The target is a putative restriction endonuclease domain-containing protein from Spirosoma.

Target sequence: MEAVAVAEQAVEEVVRSQYELERGKPVPSKNHSRLQQRIGVELAIHYGDQYDTYSELSLEAPNPSMVPDLCLFPVEPSNWREDEVRVSAVPLTVIEIVSPSQTDTELTEKSKAYFAAGVKSYWLVQPVLRTVFVLLPNGDELVFHNDMLTDPTNGVSIDLKKVFR

Starting minibinder sequence: MNNLYIVKFLRHVLKSEEELDEAIQKVLEEYGELGFTEEDAQVVREMVRTGKLAPTVSDSVTSMMLNTILVVLE

Computed backbone of the complex, before any changes:
């Protein structure tokens, strides 16, 4: 009995660990999904001529590969005949919606990995705080709460009152 | 829990140490059943003052107090 329970627990841990390894993040909650959709809509509507915004795109870098909630690339023509399941190009901006289960150490290490890969800005969206932290490669941190967010690396501005409504 | 970013948020939205002290006082008075001590409060004050997590405090107690401060500020 005890050996079976330990084996069943180990299987569950492997499944959750593999899922998180493949995505580099926890399973999305209702508020996570709401914010991901709303931020994506603002980006697509106001910046779709400048940036391609991707949801849940699998990246080759950083190593190990990760799946950011949203990321920005320079706009490029679509190629519907040639698809990439895992993209080797590095996004300009990565946007992550933080789960309460994630630790400060995990978030710090993740940001460093993205910057080492060449990402220019990293957004930490904190749902409980209704706040976005924009991290920069030089270690600077911009904080936006109940205000217009402006990312100086890409010129994107988002009304956080619309996002967190 | 991401206590570091709660601390950074508090540093951004609170204009002064007095505003933090007022929030902590409300926590101690209105949420007395949670059993926070003055030692807990002092650790939180130091974290918000420095922007760094305290090396020796239980993450669960710290998280509870920080989140209760968020409730009081709403």
């Amino acid at each position: 009995m005890e050996a079976v329970a330990v084996a069943e627990q180990a299987v569950e841990e492997v499944v959750r660990s593999q899922y998180e390894l493949e995505r580099g993040k926890p399973v999305p909650s209702k508020n996570h999904s709401r914010l991901q959709q709303r931020i994506g809509v603002e980006l697509a509507i106001h910046y779709g001529d400048q940036y391609d915004t991707y949801s849940e795109l699998s990246l080759e870098a950083p190593n190990p590969s990760m799946v950011p909630d949203l990321c920005l690339f320079p706009v490029e023509p679509s190629n519907w005949r040639e698809d990439e399941v895992r993209v080797s190009a590095v996004p300009l901006t990565v946007i992550e919606i933080v789960s309460p289960s994630q630790t400060d150490t995990e978030l710090t290490e993740k940001s460093k990995a993205y910057f080492a890969a060449g990402v220019k800005s990293y957004w930490l969206v904190q749902p409980v705080l209704r706040t976005v932290f924009v991290l920069l490669p030089n270690g600077d941190e911009l904080v936006f709460h109940n205000d217009m967010l402006t990312d100086p690396t890409n010129g994107v501005s988002i009304d956080l009152k619309k996002v967190f409504r | 829990m991401n206590n570091l970013y709660i601390v950074k948020f508090l540093r951004h939205v609170l204009k002064s140490e007095e505003e933090l002290d007022e929030a902590i006082q409300k926590v101690l008075e209105e949420y007395g059943e949670l059993g926070f001590t003055e030692e807990d409060a002092q650790v939180v004050r130091e974290m918000v003052r420095t922007g760094k997590l305290a090396p020796t405090v239980s993450d669960s107690v710290t998280s509870m107090m920080l989140n209760t401060i968020l409730v009081v500020l709403e």

All structures and binding outcomes described here are computed predictions, and none comes from an assay.

## Mutant 1

The binder's replacements are tyrosine 5 to phenylalanine, isoleucine 6 to valine and glutamate 74 to glutamine. In the first helix, Tyr5 rests against target Leu107, Leu124 and Phe133, and Ile6 grazes Leu129. The terminal Glu74 forms a salt bridge with target Arg130.

The mutant is predicted to destabilize the complex relative to the starting design. Phe5 and Val6 keep their predecessors' contacts, but Gln74 has no lasting partner. The lost charge pair may contribute, although no replacement is tested alone.

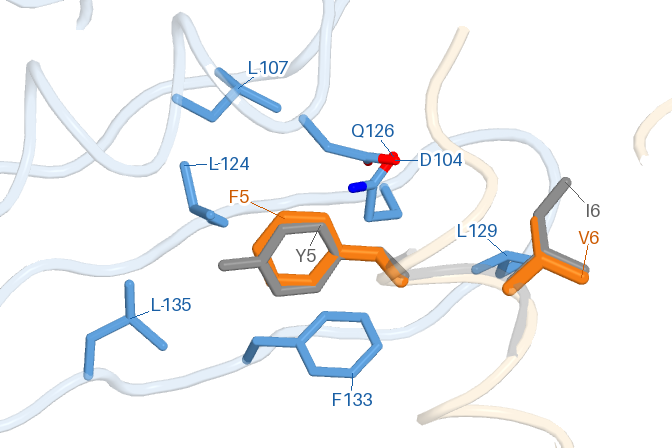
Tyrosine 5 to phenylalanine and isoleucine 6 to valine near target Leu107, Leu124, Leu129 and Phe133, with old side chains gray, new ones orange and target residues blue. Each close-up shows one of several predicted models, with close polar atoms joined by dashes; only those that persist from model to model count as bonds in the text.

## Mutant 2

Binder asparagine 2 to histidine is combined with tyrosine 5 to aspartate and isoleucine 6 to tyrosine. Asn2 lies loosely among target Val98, Ser99, Gln102, Asp104, Leu107 and Gln126. Tyr5 covers the Leu107, Leu124 and Phe133 patch, and Ile6 brushes Leu129.

Strong destabilization is predicted. His2 gains hydrogen bonds to target Gln126 and the Ser99 and Gln102 backbone, and Tyr6 leans on Leu129. Asp5 also bonds to Gln126, but it loses both leucines and sits near target Asp104. Like-charge repulsion and lost hydrophobic contact plausibly outweigh the gains.

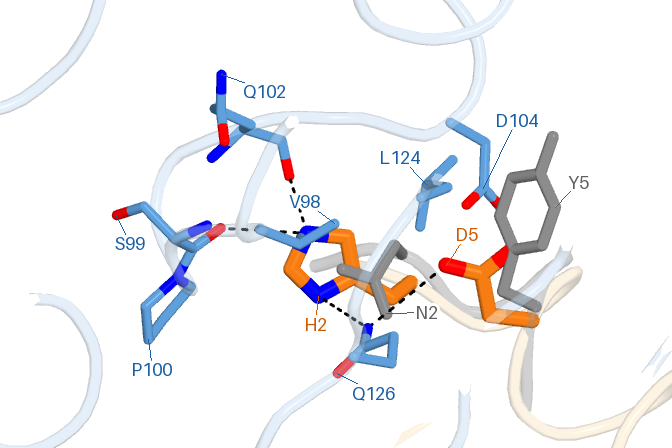
Asparagine 2 to histidine and tyrosine 5 to aspartate near target Ser99, Gln102, Asp104 and Gln126.

## Mutant 3

The replacement is leucine 66 to methionine, in the binder's fourth helix, where Leu66 has no consistent target contact.

This mutant is predicted to stabilize the complex and becomes the running best. Met66 just reaches target Val128, and binder Ile69 takes over from Leu70 against target Leu129. Binder Asn2 now bonds to the target's Gln102 backbone and meets Leu107. The longer, flexible side chain may let the binder settle more closely.

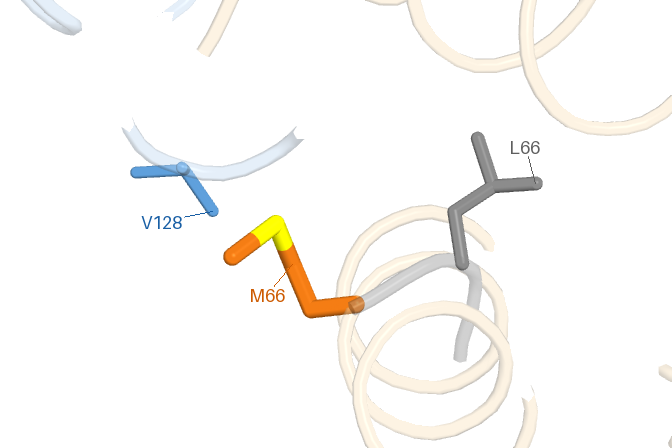
Leucine 66 to methionine beside target Val128, with the old binder superposed on the new pose.

## Mutant 4

Glutamate 22 to arginine reverses a charge in the binder's second helix, at a residue with no steady target partner.

Predicted stability is essentially unchanged, and the running best stands. Arg22 likewise stays clear of the target, which probably explains the tolerance, although binder Leu73 loses contact with target Leu129.

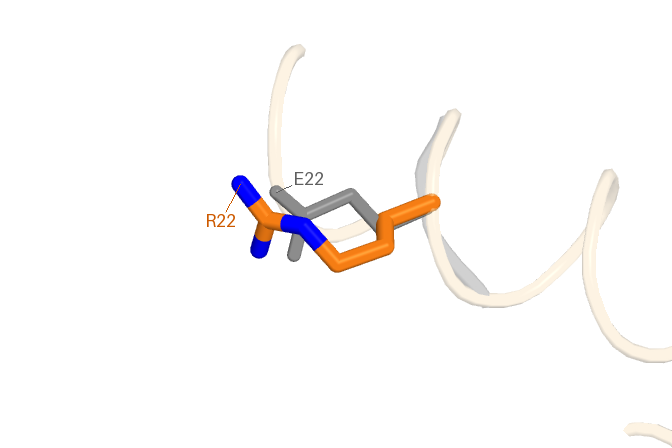
Glutamate 22 to arginine, with no target residue close enough to be drawn.

## Mutant 5

The binder carries asparagine 2 to phenylalanine, leucine 4 to alanine and tyrosine 5 to isoleucine. Asn2 engages target Gln102 and Leu107, Leu4 contacts Asp104 and bonds to it through the backbone, and Tyr5 lies on Leu107, Leu124 and Phe133.

The combination is predicted to destabilize the complex greatly. No reliable binding pose emerges, so new contacts cannot be assigned. Losing a polar side chain while shrinking its neighbors may undermine the binder's N-terminal attachment.

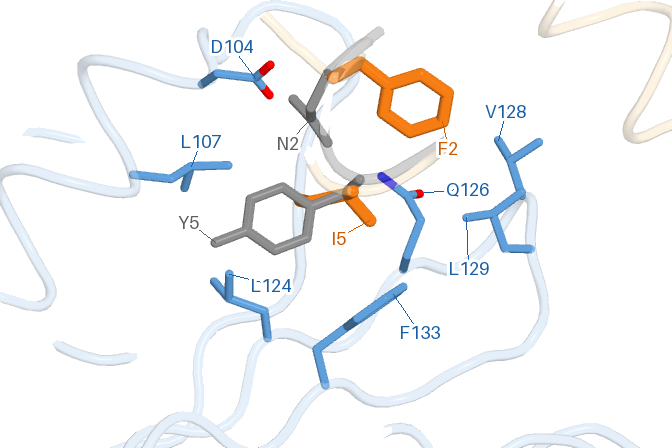
Asparagine 2 to phenylalanine and tyrosine 5 to isoleucine near target Asp104, Leu107, Leu124 and Phe133.

## Mutant 6

Here the binder receives methionine 1 to tryptophan, isoleucine 6 to valine and phenylalanine 9 to tyrosine. Met1 shares a backbone hydrogen bond with target Pro100, Ile6 skims Leu129, and Phe9 sits against Leu129, Thr131 and His145.

The prediction is a large destabilization. Trp1 keeps its bond and adds contact with Pro100, Val6 meets Leu129, and Tyr9 retains the same partners. However, binder Leu73 loses target Leu129 and its backbone bond to Arg130. That loosening may matter, but its source is unclear.

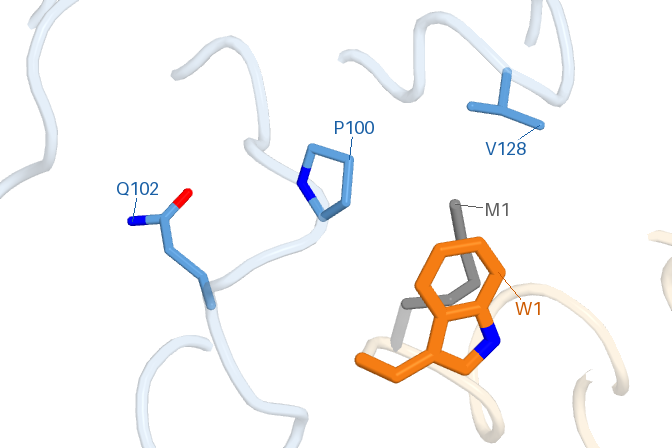
Methionine 1 to tryptophan near target Pro100, Gln102 and Val128.

## Mutant 7

The binder's replacements are asparagine 2 to tyrosine, asparagine 3 to histidine and leucine 73 to tryptophan. Asn2 engages target Gln102 and Leu107, and the Asn3 backbone bonds to Asp104. Leu73, in the fourth helix, rests on target Leu129 and Arg130 and makes a backbone bond to the latter.

Together they are predicted to destabilize the complex substantially. His3 keeps its bond, but Tyr2 lies against target Val98, Pro100 and Gln126 without hydrogen bonding. Trp73 reaches His145 but gives up the bond to Arg130, and binder Met1 loses its bond to Pro100. The bulky rings may disrupt polar contacts at both ends of the binder.

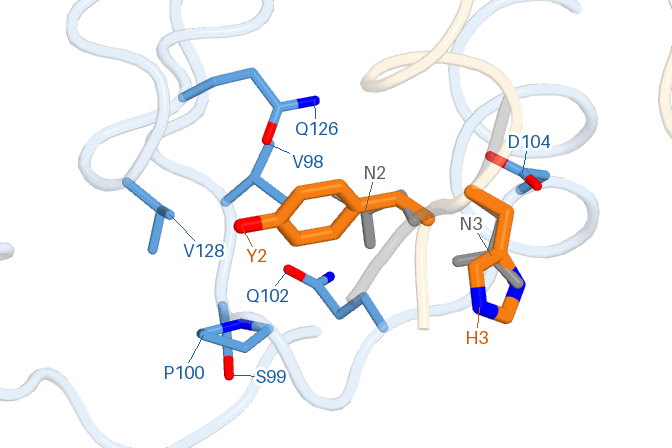
Asparagine 2 to tyrosine and asparagine 3 to histidine near target Val98, Pro100, Asp104 and Gln126.

## Mutant 8

Leucine 73 to lysine alters the binder residue that nestles against target Leu129 and Arg130.

Severe destabilization is predicted, and the binder's placement becomes uncertain. A positive charge probably suits neither the hydrophobic leucine nor the like-charged arginine.

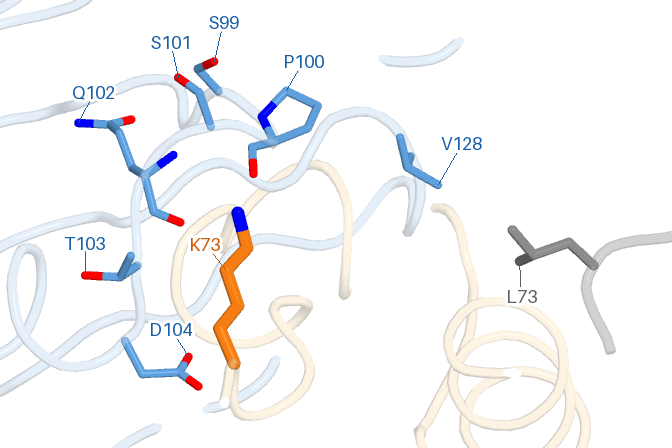
Leucine 73 to lysine, superposed on the earlier pose, with target Ser99 through Asp104 and Val128 drawn.

## Mutant 9

Phenylalanine 9 to leucine removes a ring in the binder's first helix that spans target Leu129, Thr131 and His145.

The replacement is predicted to destabilize the complex. Leu9 keeps Leu129 and Thr131 but misses His145, as binder Val13 now does. Binder Leu73 picks up His145 yet loses its bond to Arg130. Leucine appears too small to fill this site as phenylalanine does.

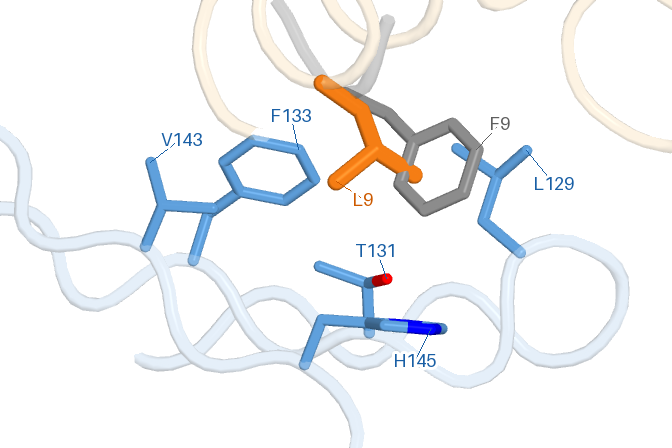
Phenylalanine 9 to leucine near target Leu129, Thr131 and His145.

## Mutant 10

The binder carries methionine 1 to glutamine, glutamate 30 to arginine and methionine 47 to glutamine. Met1 bonds to the target's Pro100 backbone, while Glu30 and Met47, in the second and third helices, have no persistent target contacts.

A less stable complex is predicted. Gln1 only brushes the target loop around Pro100, binder Asn2 loses its Gln102 bond, and both Asn2 and Tyr5 leave target Leu107. Arg30 and Gln47 remain off the interface. A looser N-terminus is a likely cause, though effects on the binder's fold cannot be excluded.

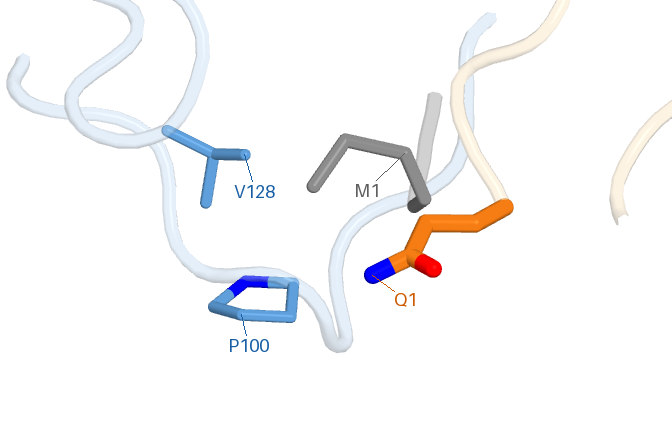
Methionine 1 to glutamine near target Pro100 and Val128.

## Mutant 11

Leucine 53 to glutamine changes a binder loop residue in marginal contact with target Asp104.

This is predicted to destabilize the complex. Gln53 is equally marginal, but binder Asn2 loses target Leu107, and Leu70 displaces Ile69 and Leu73 at target Leu129. The effect seems indirect, perhaps through the binder's internal packing.

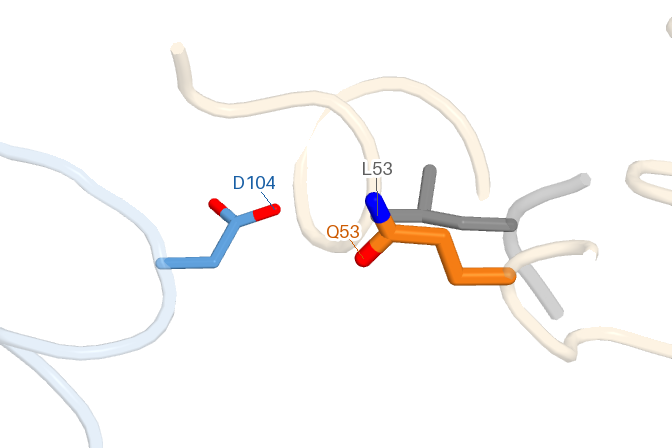
Leucine 53 to glutamine beside target Asp104.

## Mutant 12

The binder's replacements are asparagine 2 to glutamine, glutamine 25 to glutamate and isoleucine 69 to alanine. Asn2 engages the target's Gln102 backbone and Leu107, Gln25 in the second helix has no regular partner, and Ile69 rests on target Leu129.

The set is predicted to stabilize the complex and is carried forward as the running best. Gln2 retains the earlier contacts and adds hydrogen bonds to the target's Ser99 backbone and Gln126. Glu25 stays off the interface, and Ala69 only grazes Leu129. Binder Met66 settles onto target Val128, while Tyr5 leaves Leu107. The longer amide and closer methionine contact may both help, but the contributions are not separated.

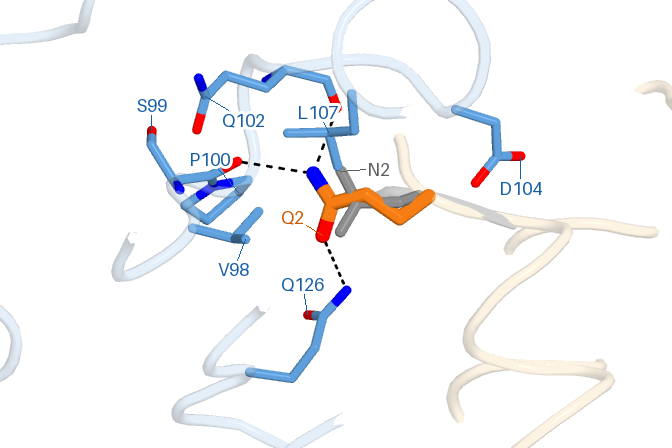
Asparagine 2 to glutamine near target Ser99, Gln102, Leu107 and Gln126.

## Mutant 13

Threonine 62 to serine removes a methyl group in the binder's fourth helix, at a residue without stable target contact.

The mutant is predicted to destabilize the complex sharply and yields no dependable pose. The interface contacts do not explain this result.

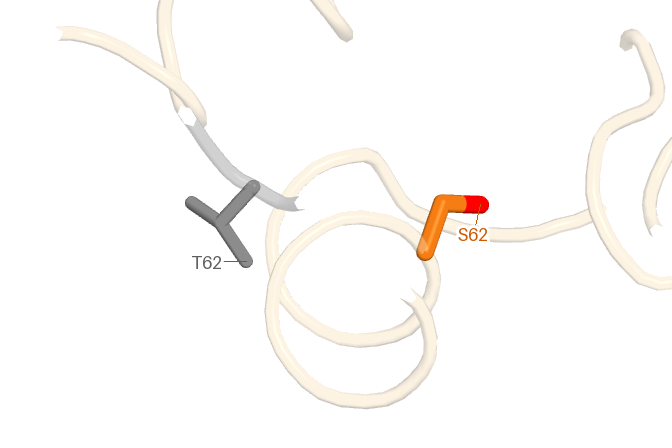
Threonine 62 to serine, superposed on the earlier pose, with no target residue near enough to be drawn.

## Mutant 14

The binder's first helix receives asparagine 3 to glutamine, leucine 4 to methionine and lysine 8 to leucine. The Asn3 and Leu4 backbones bond to target Asp104, and Lys8 forms a salt bridge with target Glu141.

A major destabilization is predicted. Gln3 and Met4 retain only faint contact with Asp104, and Leu8 lies on target Phe133 instead of Glu141. Hydrophobic contact apparently cannot make up for the lost bonds to both acidic residues.

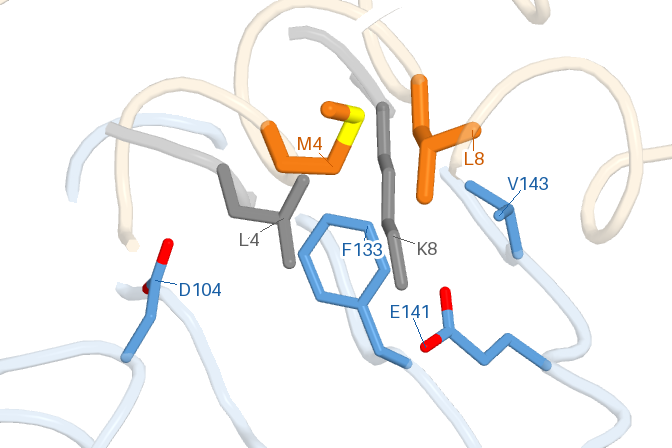
Lysine 8 to leucine and leucine 4 to methionine near target Asp104, Phe133 and Glu141.

## Mutant 15

Asparagine 3 to aspartate adds a charge where the binder's backbone bonds to target Asp104.

The replacement is predicted to leave stability about the same and is not retained. Asp3 preserves the bond, and binder Met1 gains a backbone bond with Asp104, while Leu4 no longer rests against it. The charge is probably tolerated because this position interacts through its main chain.

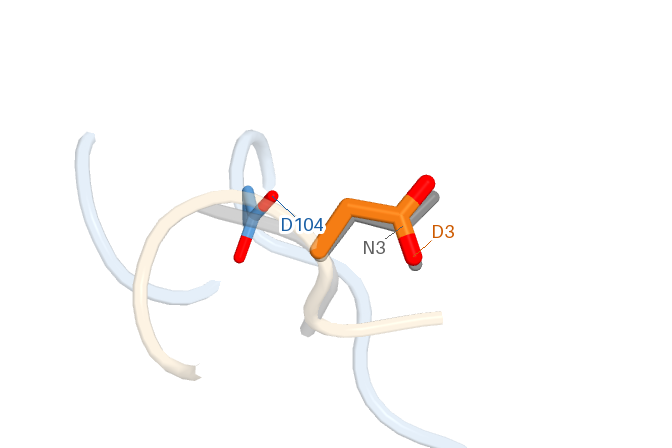
Asparagine 3 to aspartate beside target Asp104.

## Mutant 16

Glutamine 2 to methionine replaces the binder amide that bonds to target Gln126 and the Ser99 and Gln102 backbone.

It is predicted to destabilize the complex greatly, leaving no trustworthy pose. Methionine has similar length but cannot supply the amide's hydrogen bonds, suggesting that this site needs polarity as well as reach.

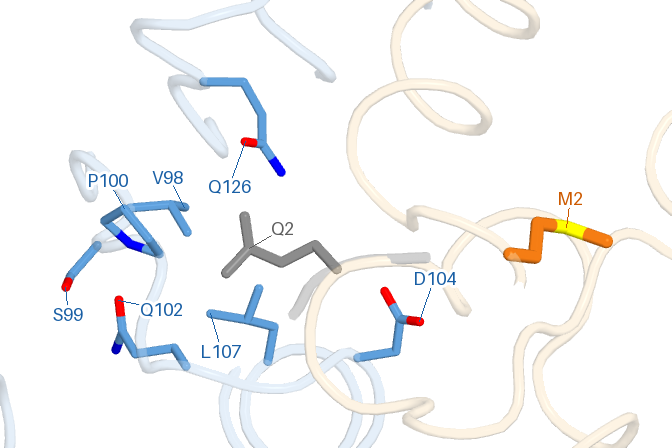
Glutamine 2 to methionine, superposed on the earlier pose, near target Ser99, Gln102 and Gln126.

## Mutant 17

Lysine 8 to glycine removes the binder side chain paired with target Glu141.

The predicted destabilization is large, and the pose is unresolved. Loss of the salt bridge is a likely cause, consistent with the Leu8 mutant, and glycine may also weaken the helix.

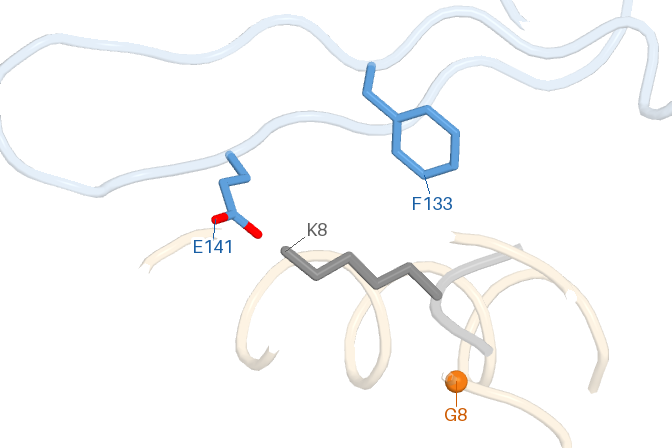
Lysine 8 to glycine near target Phe133 and Glu141.

## Mutant 18

The binder carries glutamine 2 to arginine, tyrosine 5 to lysine and alanine 69 to arginine. Gln2 bonds to target Ser99, Gln102 and Gln126, Tyr5 covers Leu124 and Phe133, and Ala69 lies lightly against Leu129.

These replacements are predicted to destabilize the complex severely, with no credible placement of the binder. Long, charged side chains probably fit poorly in the amide's site and against hydrophobic surfaces.

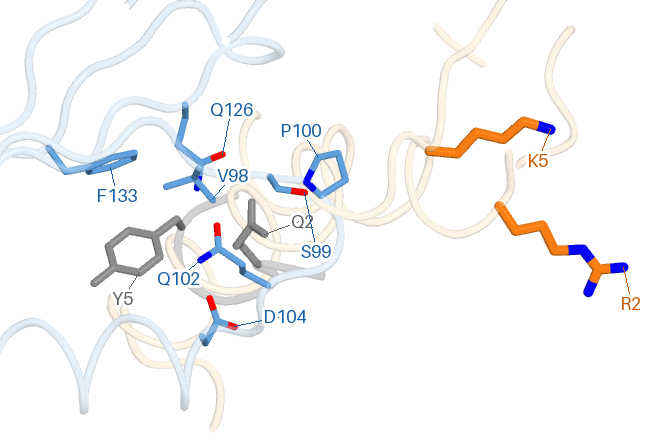
Glutamine 2 to arginine and tyrosine 5 to lysine, superposed on the earlier pose, near target Gln102, Gln126 and Phe133.

## Overall best design

Mutant 12 is the overall best, combining leucine 66 to methionine, asparagine 2 to glutamine, glutamine 25 to glutamate and isoleucine 69 to alanine. It is predicted to form a much more stable complex than the starting design, with a confidently modelled interface.

Final sequence: MQNLYIVKFLRHVLKSEEELDEAIEKVLEEYGELGFTEEDAQVVREMVRTGKLAPTVSDSVTSMMMNTALVVLE

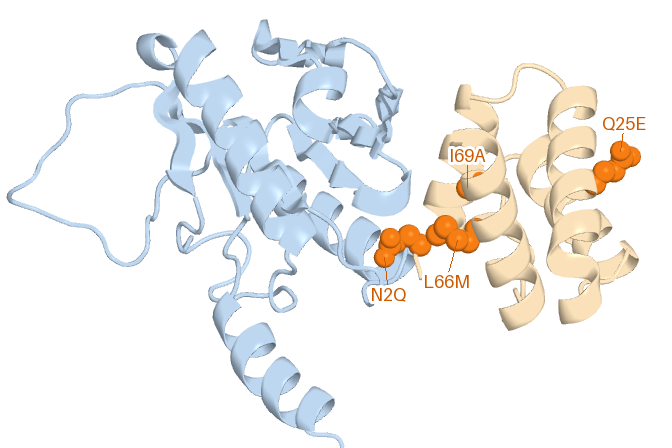
The whole final complex, with the target pale blue, the binder pale orange and side chains that differ from the start as orange spheres.

## What the predictions favor

The predictions favor a binder attached mainly through its N-terminus and first helix. Position 2 suits an amide, with glutamine reaching the target's Ser99 and Gln102 backbone and Gln126, while the backbone at positions 3 and 4 bonds to target Asp104. Position 8 favors a positive side chain opposite target Glu141. Phenylalanine at 9 spans target Leu129, Thr131 and His145, with binder His12 and Val13 extending the contact over Val143 and His145. Tyrosine at 5 covers target Leu124 and Phe133, though it is never replaced alone.

In the fourth helix, the predictions favor methionine at 66 against target Val128 and leucine at 73 against Leu129 and Arg130. They disfavor methionine at 2, glycine at 8, leucine at 9 and lysine at 73. Combined replacements also caution against charge at 5 and bulky rings at 2 or 73. Binder Leu53 and Thr62 are best kept, since replacing either is predicted to destabilize the complex despite little or no direct target contact.